# Designing a minibinder against 3-deoxy-D-manno-octulosonic acid transferase

The target is 3-deoxy-D-manno-octulosonic acid transferase from Candidatus Pelagibacterales, possibly a single domain of it.

Target sequence: MHEILKCFKLILCHSNLSKDHFNYFEANHAEVVGNLKFIVSKNPNLKNIDNYNLQNRIKFIALSTHNTEEELCVKTHLSLKKKYPNLLTIIIPRHINRIIEIEKMVKSYNLNFLTENSLSNIKNETDILIVSSYGNTEKFLKLSKFIFIGGSLINHGGQNPIEVAYNNSFIFHGPYVHNFTEMYNFLRNENIAFEVKSEKELIEQLEKKIKTPQNININERIVKIGNEILLSTIKKLDQYIVN

Starting binder: MTDQEILDTLKAGIGYQPDDPDNAPGEEGRRIMIAQLRRLIAVFEERRANPPPGVNPARVDRVLAIARELLAELQ

The predicted pose of the binder on its target:
């Protein structure tokens, strides 16, 4: 219970909760205190439907990447392409001035790539999309269940994962996330985030999640934690009022 | 349980931690804390109205008084 309370506090303190997240929490929280019905979602269709012809592609996003991380993700793509020829890897580098460097690296692997800000020119044979500006990052994230968060395979300290987690995607990250230790511990304990130390581990973890599709609902996890804390509190106070 | 122990138990039940200013909740986080507290209040209002065997009504009233005071402070 102490660890669960700590996770709940971290969620409340580190998330930019939207009005929709609060409304979901309030509606589903009432189920614990005496309602007989299953959790009622006010807004199950918050995710935008993609108008691009990408529905048959397995999409993997490498988000906020630094030098060496893009190449690791490209090698991962090359290996998994053998089993999953519909894999599309989307690279969103932390620093846009590195795009020419990234293009040269991708070209050296004989992979088909595009560099642009949109999905409209993606073809069936496109392997890699290199995103050239940050204006559409949220739209890209909504398209994928598989996200690598950069700044984590190098000694950088990581990136805040919570807004990515609200996208209900699996998160892969390197070992160097010391700026966000508690958040990544929470997400790993919830089987949302997975630490990878190498190309081999990223291949293994990503393929495992491709083969065994699971729906993540972070709002349901937040509601469950809140309800567990509520029930524990009621139990303690019930002991007082009876004695 | 002392009044302070009851208050501390209620604060833990809503994720309230005033001793850590670096972890202060945002506006929506505060609204979730208030929603948790309103649910606790509703549970003990139901206990007061329909007491299970062995329940001391004065103790339920004490929990409710402290919870309602905390709610007023959070609003």

All structures and binding effects here are predicted by computer, not measured at the bench.

## Helix 2 and its surroundings

The first mutant, T9->I/Q17->A/E28->R/F44->M, is predicted to improve binding and becomes the running best. The binder's E28 has no steady partner, whereas R28, in a shifted pose, lies against the target's E138 and hydrogen bonds to N167 and the E163 backbone. A positive side chain plausibly suits this acidic patch, despite the target's K142 nearby. I9 keeps threonine's contacts with the target's K236 and L237, A17 grazes F180, and M44 holds L237 and I241 but loses I234. No single change can take the credit.

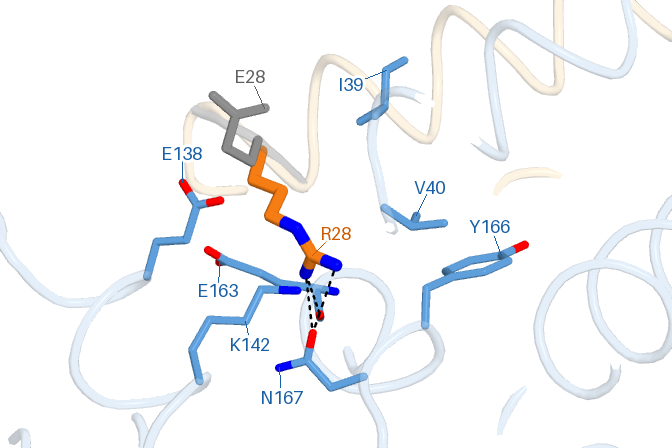
E28->R near the target's E138, K142, E163 and N167, with the old side chain gray (overlaid on the new pose), the new one orange and target residues blue. Each close-up shows one of several predicted models, with close polar atoms joined by dashes; the discussion ignores those that don't recur across predictions.

R39->Y/A42->W/R62->Y/V63->M is expected to be a much weaker binder. In the running best, R39 forms a salt bridge with the target's E26 and a hydrogen bond with N227; tyrosine keeps only the contact with L230. W42 loses alanine's contact with the target's F25, perhaps for lack of room, and Y62 gives up a hydrogen bond to Y240. M63 keeps the same partners, but the pose shifts.

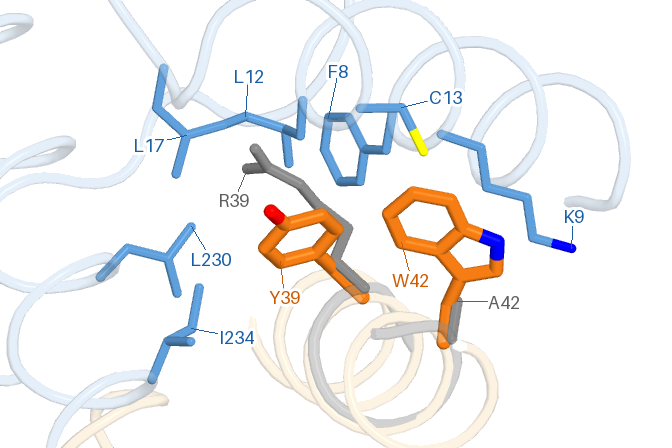
R39->Y/A42->W, overlaid on the new pose, with the target's F8, L12, L230 and I234.

With R28->V/M33->A/Q36->A, the prediction is diminished binding. V28 still reaches the target's E138 and E163, but has no charge or side-chain hydrogen bonds to offer. A33 no longer reaches the target's I162, and A36 drops glutamine's hydrogen bonds to Y166 and the G226 backbone. Any of these losses could contribute.

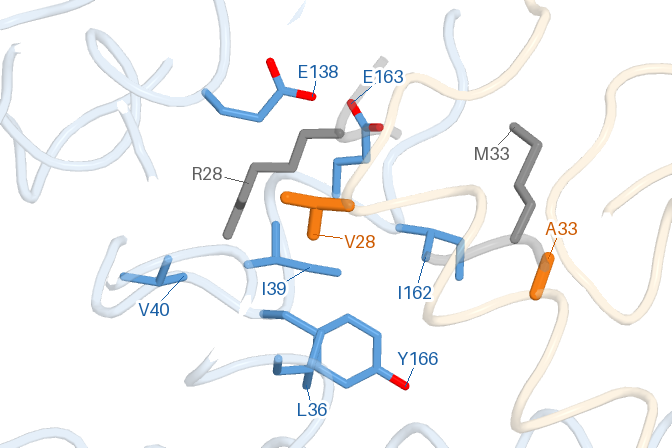
R28->V/M33->A with the target's I39, E138, I162 and E163.

A17->D/R28->G/G54->S/R68->Q is predicted to impair binding severely. Glycine at 28 only brushes the target's acidic pair and may also loosen helix 2. D17 loses a faint contact with the target's F180, S54 loses a backbone hydrogen bond to N243, and position 68 stays off the interface. As the pose shifts, the binder's G15 and D22 let go of the target's N160 and H95.

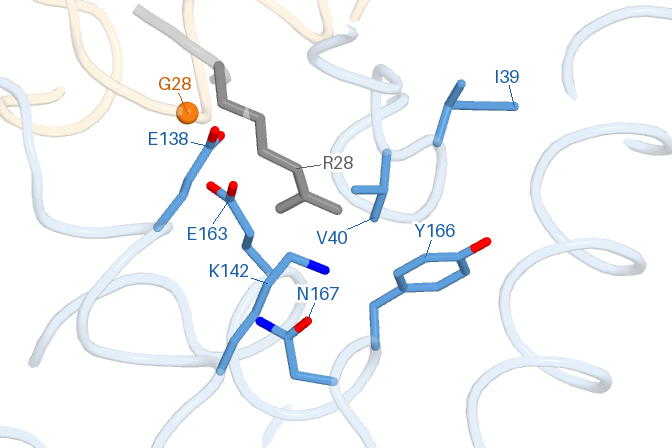
R28->G with the target's E138, K142, E163 and N167.

The mutant T2->R/I6->L/R28->V/Q36->G is expected to be a weaker binder. Position 2 makes no steady contact either way, and L6 rests on the target's Y240 as isoleucine does. That points to V28, which retains only the target's E163, and G36, which loses all of glutamine's contacts, though the two cannot be separated.

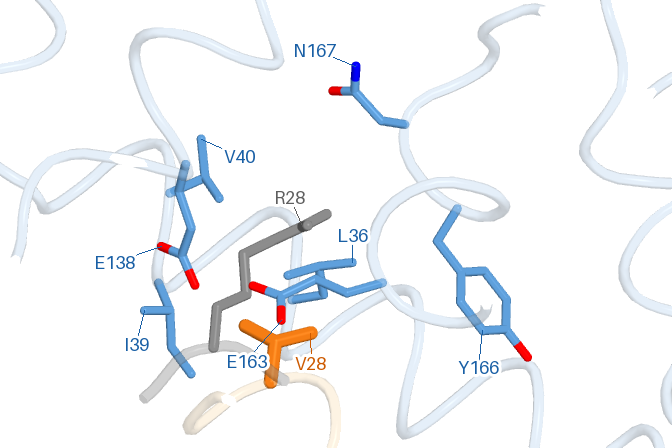
R28->V with the target's E138, E163, Y166 and N167.

## Around the target's C-terminal helix

I6->G/A35->R/V60->N/V63->A is predicted to diminish binding. The binder's I6 and V63 both leave the target's Y240, A63 trades L237 for I241, and polar N60 hardly reaches I241. R35 finds the target's H29 in place of L36. The likely cost is poorer hydrophobic cover of the target's helix.

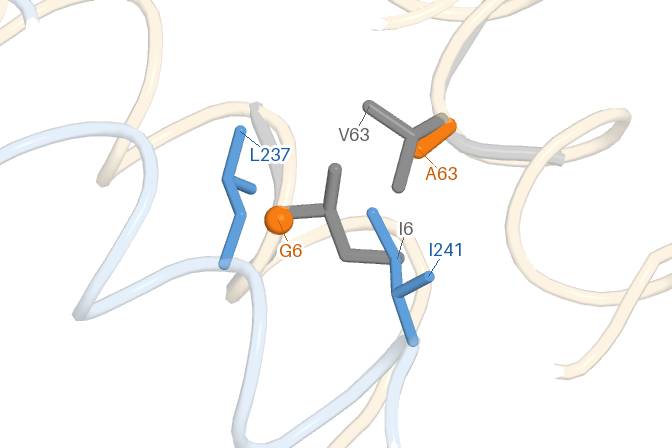
V63->A/I6->G, overlaid on the new pose, with the target's L237 and I241.

For R28->K/R39->I/E46->Q, the model predicts impaired binding. Lysine keeps the charge, yet in the shifted pose it sits by the target's C13, away from the acidic patch. Arginine's branched hydrogen-bonding tip may therefore matter as well as its charge. I39 touches the target's F25 and L230 but cannot bond to E26 or N227, and Q46 loses only glancing contacts.

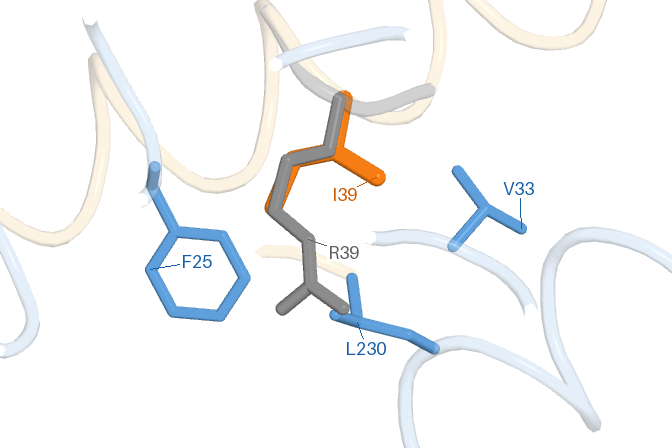
R39->I, overlaid on the new pose, with the target's F25, V33 and L230.

G15->A/R28->K/R47->L/N56->Q is expected to be a far weaker binder. The model cannot place it reliably, so only the old contacts are known. Besides R28's network, the changes put at risk R47's salt bridge with the target's D238 and the backbone hydrogen bonds from the binder's G15 to N160 and from N56 to I241.

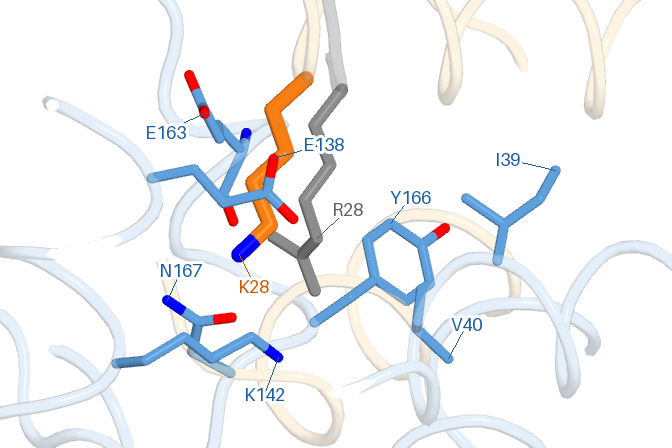
R28->K, overlaid on the earlier design's pose, with the target's E138, E163 and N167.

R47->G/N50->D/N56->V is predicted to leave binding about the same, and the running best stays. G47 loses the target's H21 and the D238 salt bridge, while position 50 loses only a light touch on K9. V56 keeps its backbone hydrogen bond to the target's I241 and adds contact with N243. The salt bridge thus looks dispensable, unless V56 compensates.

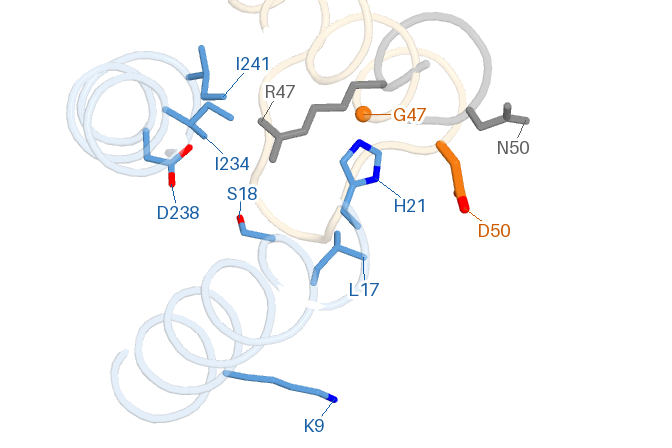
R47->G/N50->D with the target's K9, H21, D238 and I241.

D8->N/K11->Y/L40->I is predicted to boost binding and takes over as the running best, carrying the first mutant's changes with it. Positions 8 and 11 have no steady target contact before or after, and I40 touches only T233 where leucine also reaches I234 and L237. These contacts do not explain the gain. A subtle resettling of helix 2 might: the binder's R28 swaps its backbone hydrogen bond with the target's E163 for a salt bridge, I32 moves from I162 to E163, and V43 picks up I11.

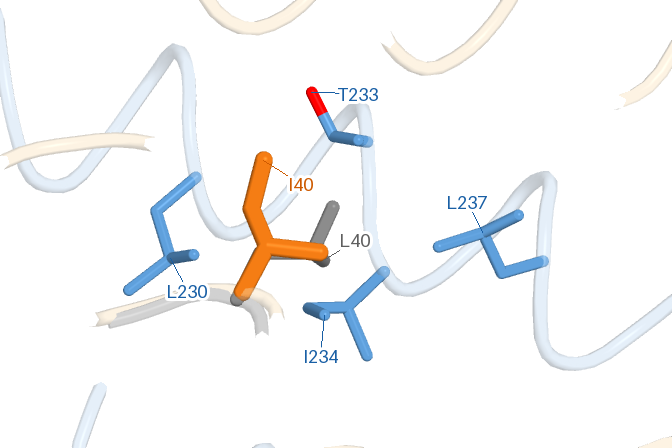
L40->I, overlaid on the new pose, with the target's T233, I234 and L237.

## The binder's loops and helix 3

M1->Q/L10->F/G15->T/R59->M is predicted to impair binding sharply, and no dependable placement emerges. In the running best, M1 rests on the target's Y240, L10 skims L237, G15 bonds to N160, and R59 hydrogen bonds to the backbone of Y240 and N243. Methionine cannot make those side-chain bonds. Both mutants replacing G15 lack a reliable pose, suggesting that the loop needs glycine's backbone freedom, although neither isolates it.

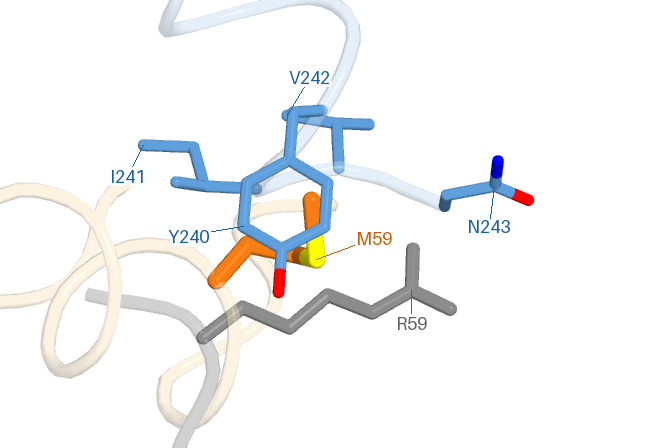
R59->M, overlaid on the earlier design's pose, with the target's Y240, I241 and N243.

The model expects I14->L/N50->D/V55->M to be a much weaker binder. M55 still touches the target's I241, and N50->D has already appeared in a neutral mutant. Position 14, however, moves from the edge of the target's N160 and M183 toward F8 and L12, and the binder's G15, A17 and P21 lose N160, F180 and R94. Leucine's different branching may disturb the adjoining loop, but that is an inference.

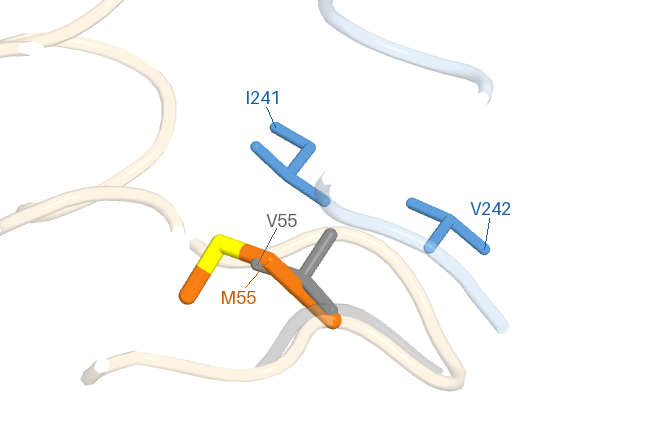
V55->M, overlaid on the new pose, with the target's I241 and V242.

I40->L/R47->Q/V55->L/R59->Y is predicted to diminish binding greatly. The binder docks differently: L40 moves from the target's T233 to L36, Q47 to I39 and V40, and L55 and Y59 leave I241 for the area around L230. Since an earlier running best has leucine at 40 and another mutant tolerates losing R47, the changes at 55 and 59 are the likelier causes.

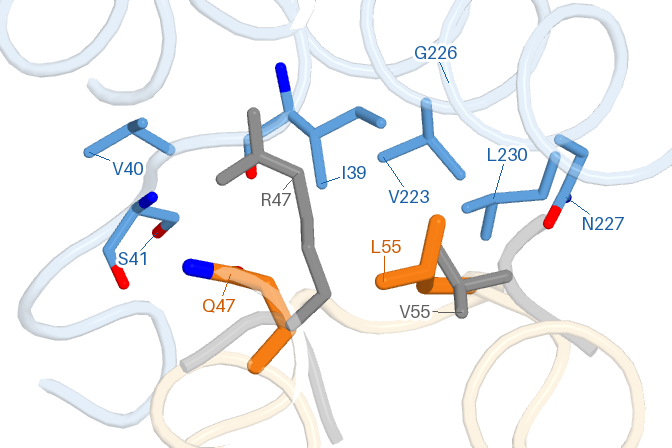
R47->Q/V55->L, overlaid on the new pose, with the target's I39, V40, G226 and L230.

## Helix 1 and the loop that follows

From I9->L/L10->A/G29->I/Q36->A comes a design expected to be a far weaker binder, in another pose altogether. L9 abandons the target's K236 and L237 for F22, A10 drifts toward L12, and A36 loses the hydrogen bond to G226. I29 meets the target's N160 and I162; its bulk may not fit where glycine sits close to E163.

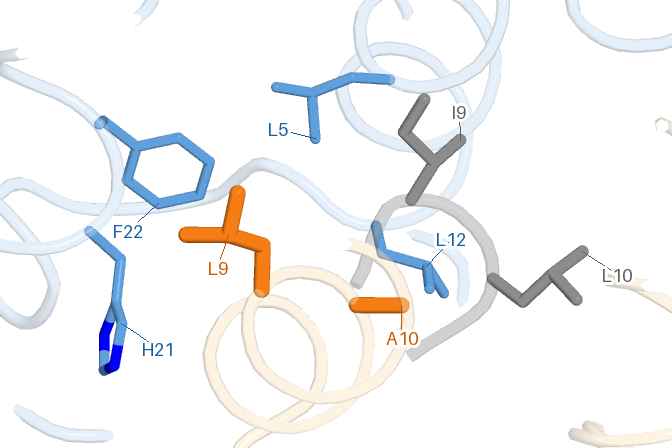
I9->L/L10->A, overlaid on the new pose, with the target's L5, L12, H21 and F22.

I9->L/N23->V/R31->H/R59->M is predicted to impair binding heavily. Here L9 keeps the target's K236 and L237, so leucine can occupy that site, and H31 gains F22. V23 loses asparagine's hydrogen bonds to the backbone of the target's G158 and N160, and the binder's G15, A17 and P21 lose their contacts too. M59 stays against the target's Y240 and I241 without arginine's hydrogen bonds. Losing polar anchors at both ends of the interface plausibly explains the drop.

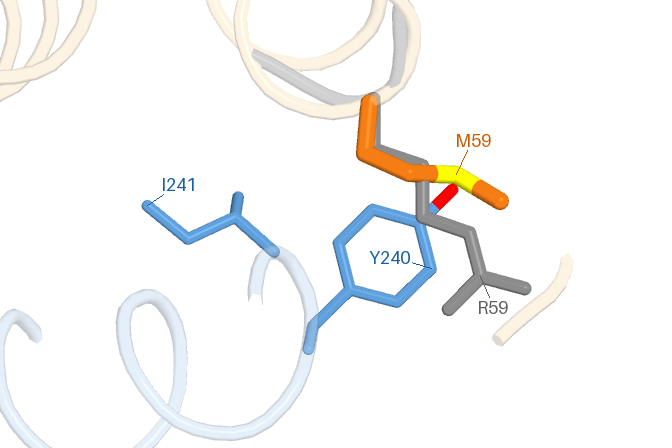
R59->M, overlaid on the new pose, with the target's Y240 and I241.

## What the target wants

The best design overall carries D8->N/T9->I/K11->Y/Q17->A/E28->R/L40->I/F44->M. It is expected to be a much stronger binder than the start, with a confidently modelled interface.

Final binder: MTDQEILNILYAGIGYAPDDPDNAPGERGRRIMIAQLRRIIAVMEERRANPPPGVNPARVDRVLAIARELLAELQ

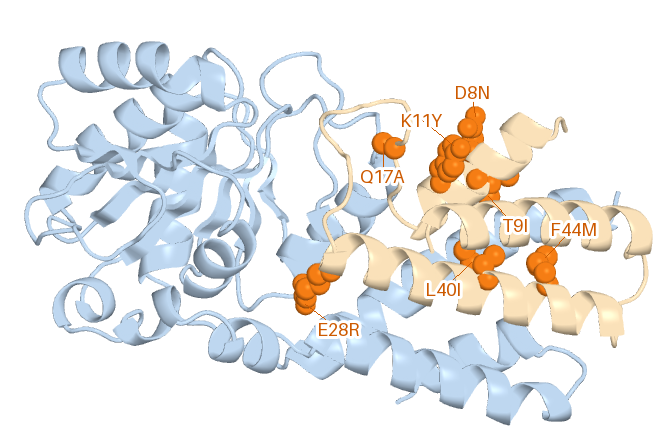
The whole final complex, with the target pale blue, the binder pale orange and side chains that differ from the start as orange spheres.

Although no change is tested alone, the predictions favor hydrophobic side chains at binder positions 6, 9, 44, 55, 60 and 63, covering the target's L237, Y240 and I241. They favor arginine at 28 for the target's E138 and E163, at 39 for N227, and at 59 for the C-terminal backbone, with glutamine at 36 for G226. They also favor keeping the binder's I14, G15 and N23, and with them the loop that meets the target's R94, H95, N160 and F180.

The binder's R47 appears more negotiable. The things to avoid, on these predictions, are replacing R28 (even with lysine), removing the other hydrogen-bonding anchors, shrinking the hydrophobic face, and adding bulk at the binder's G15, G29 or A42.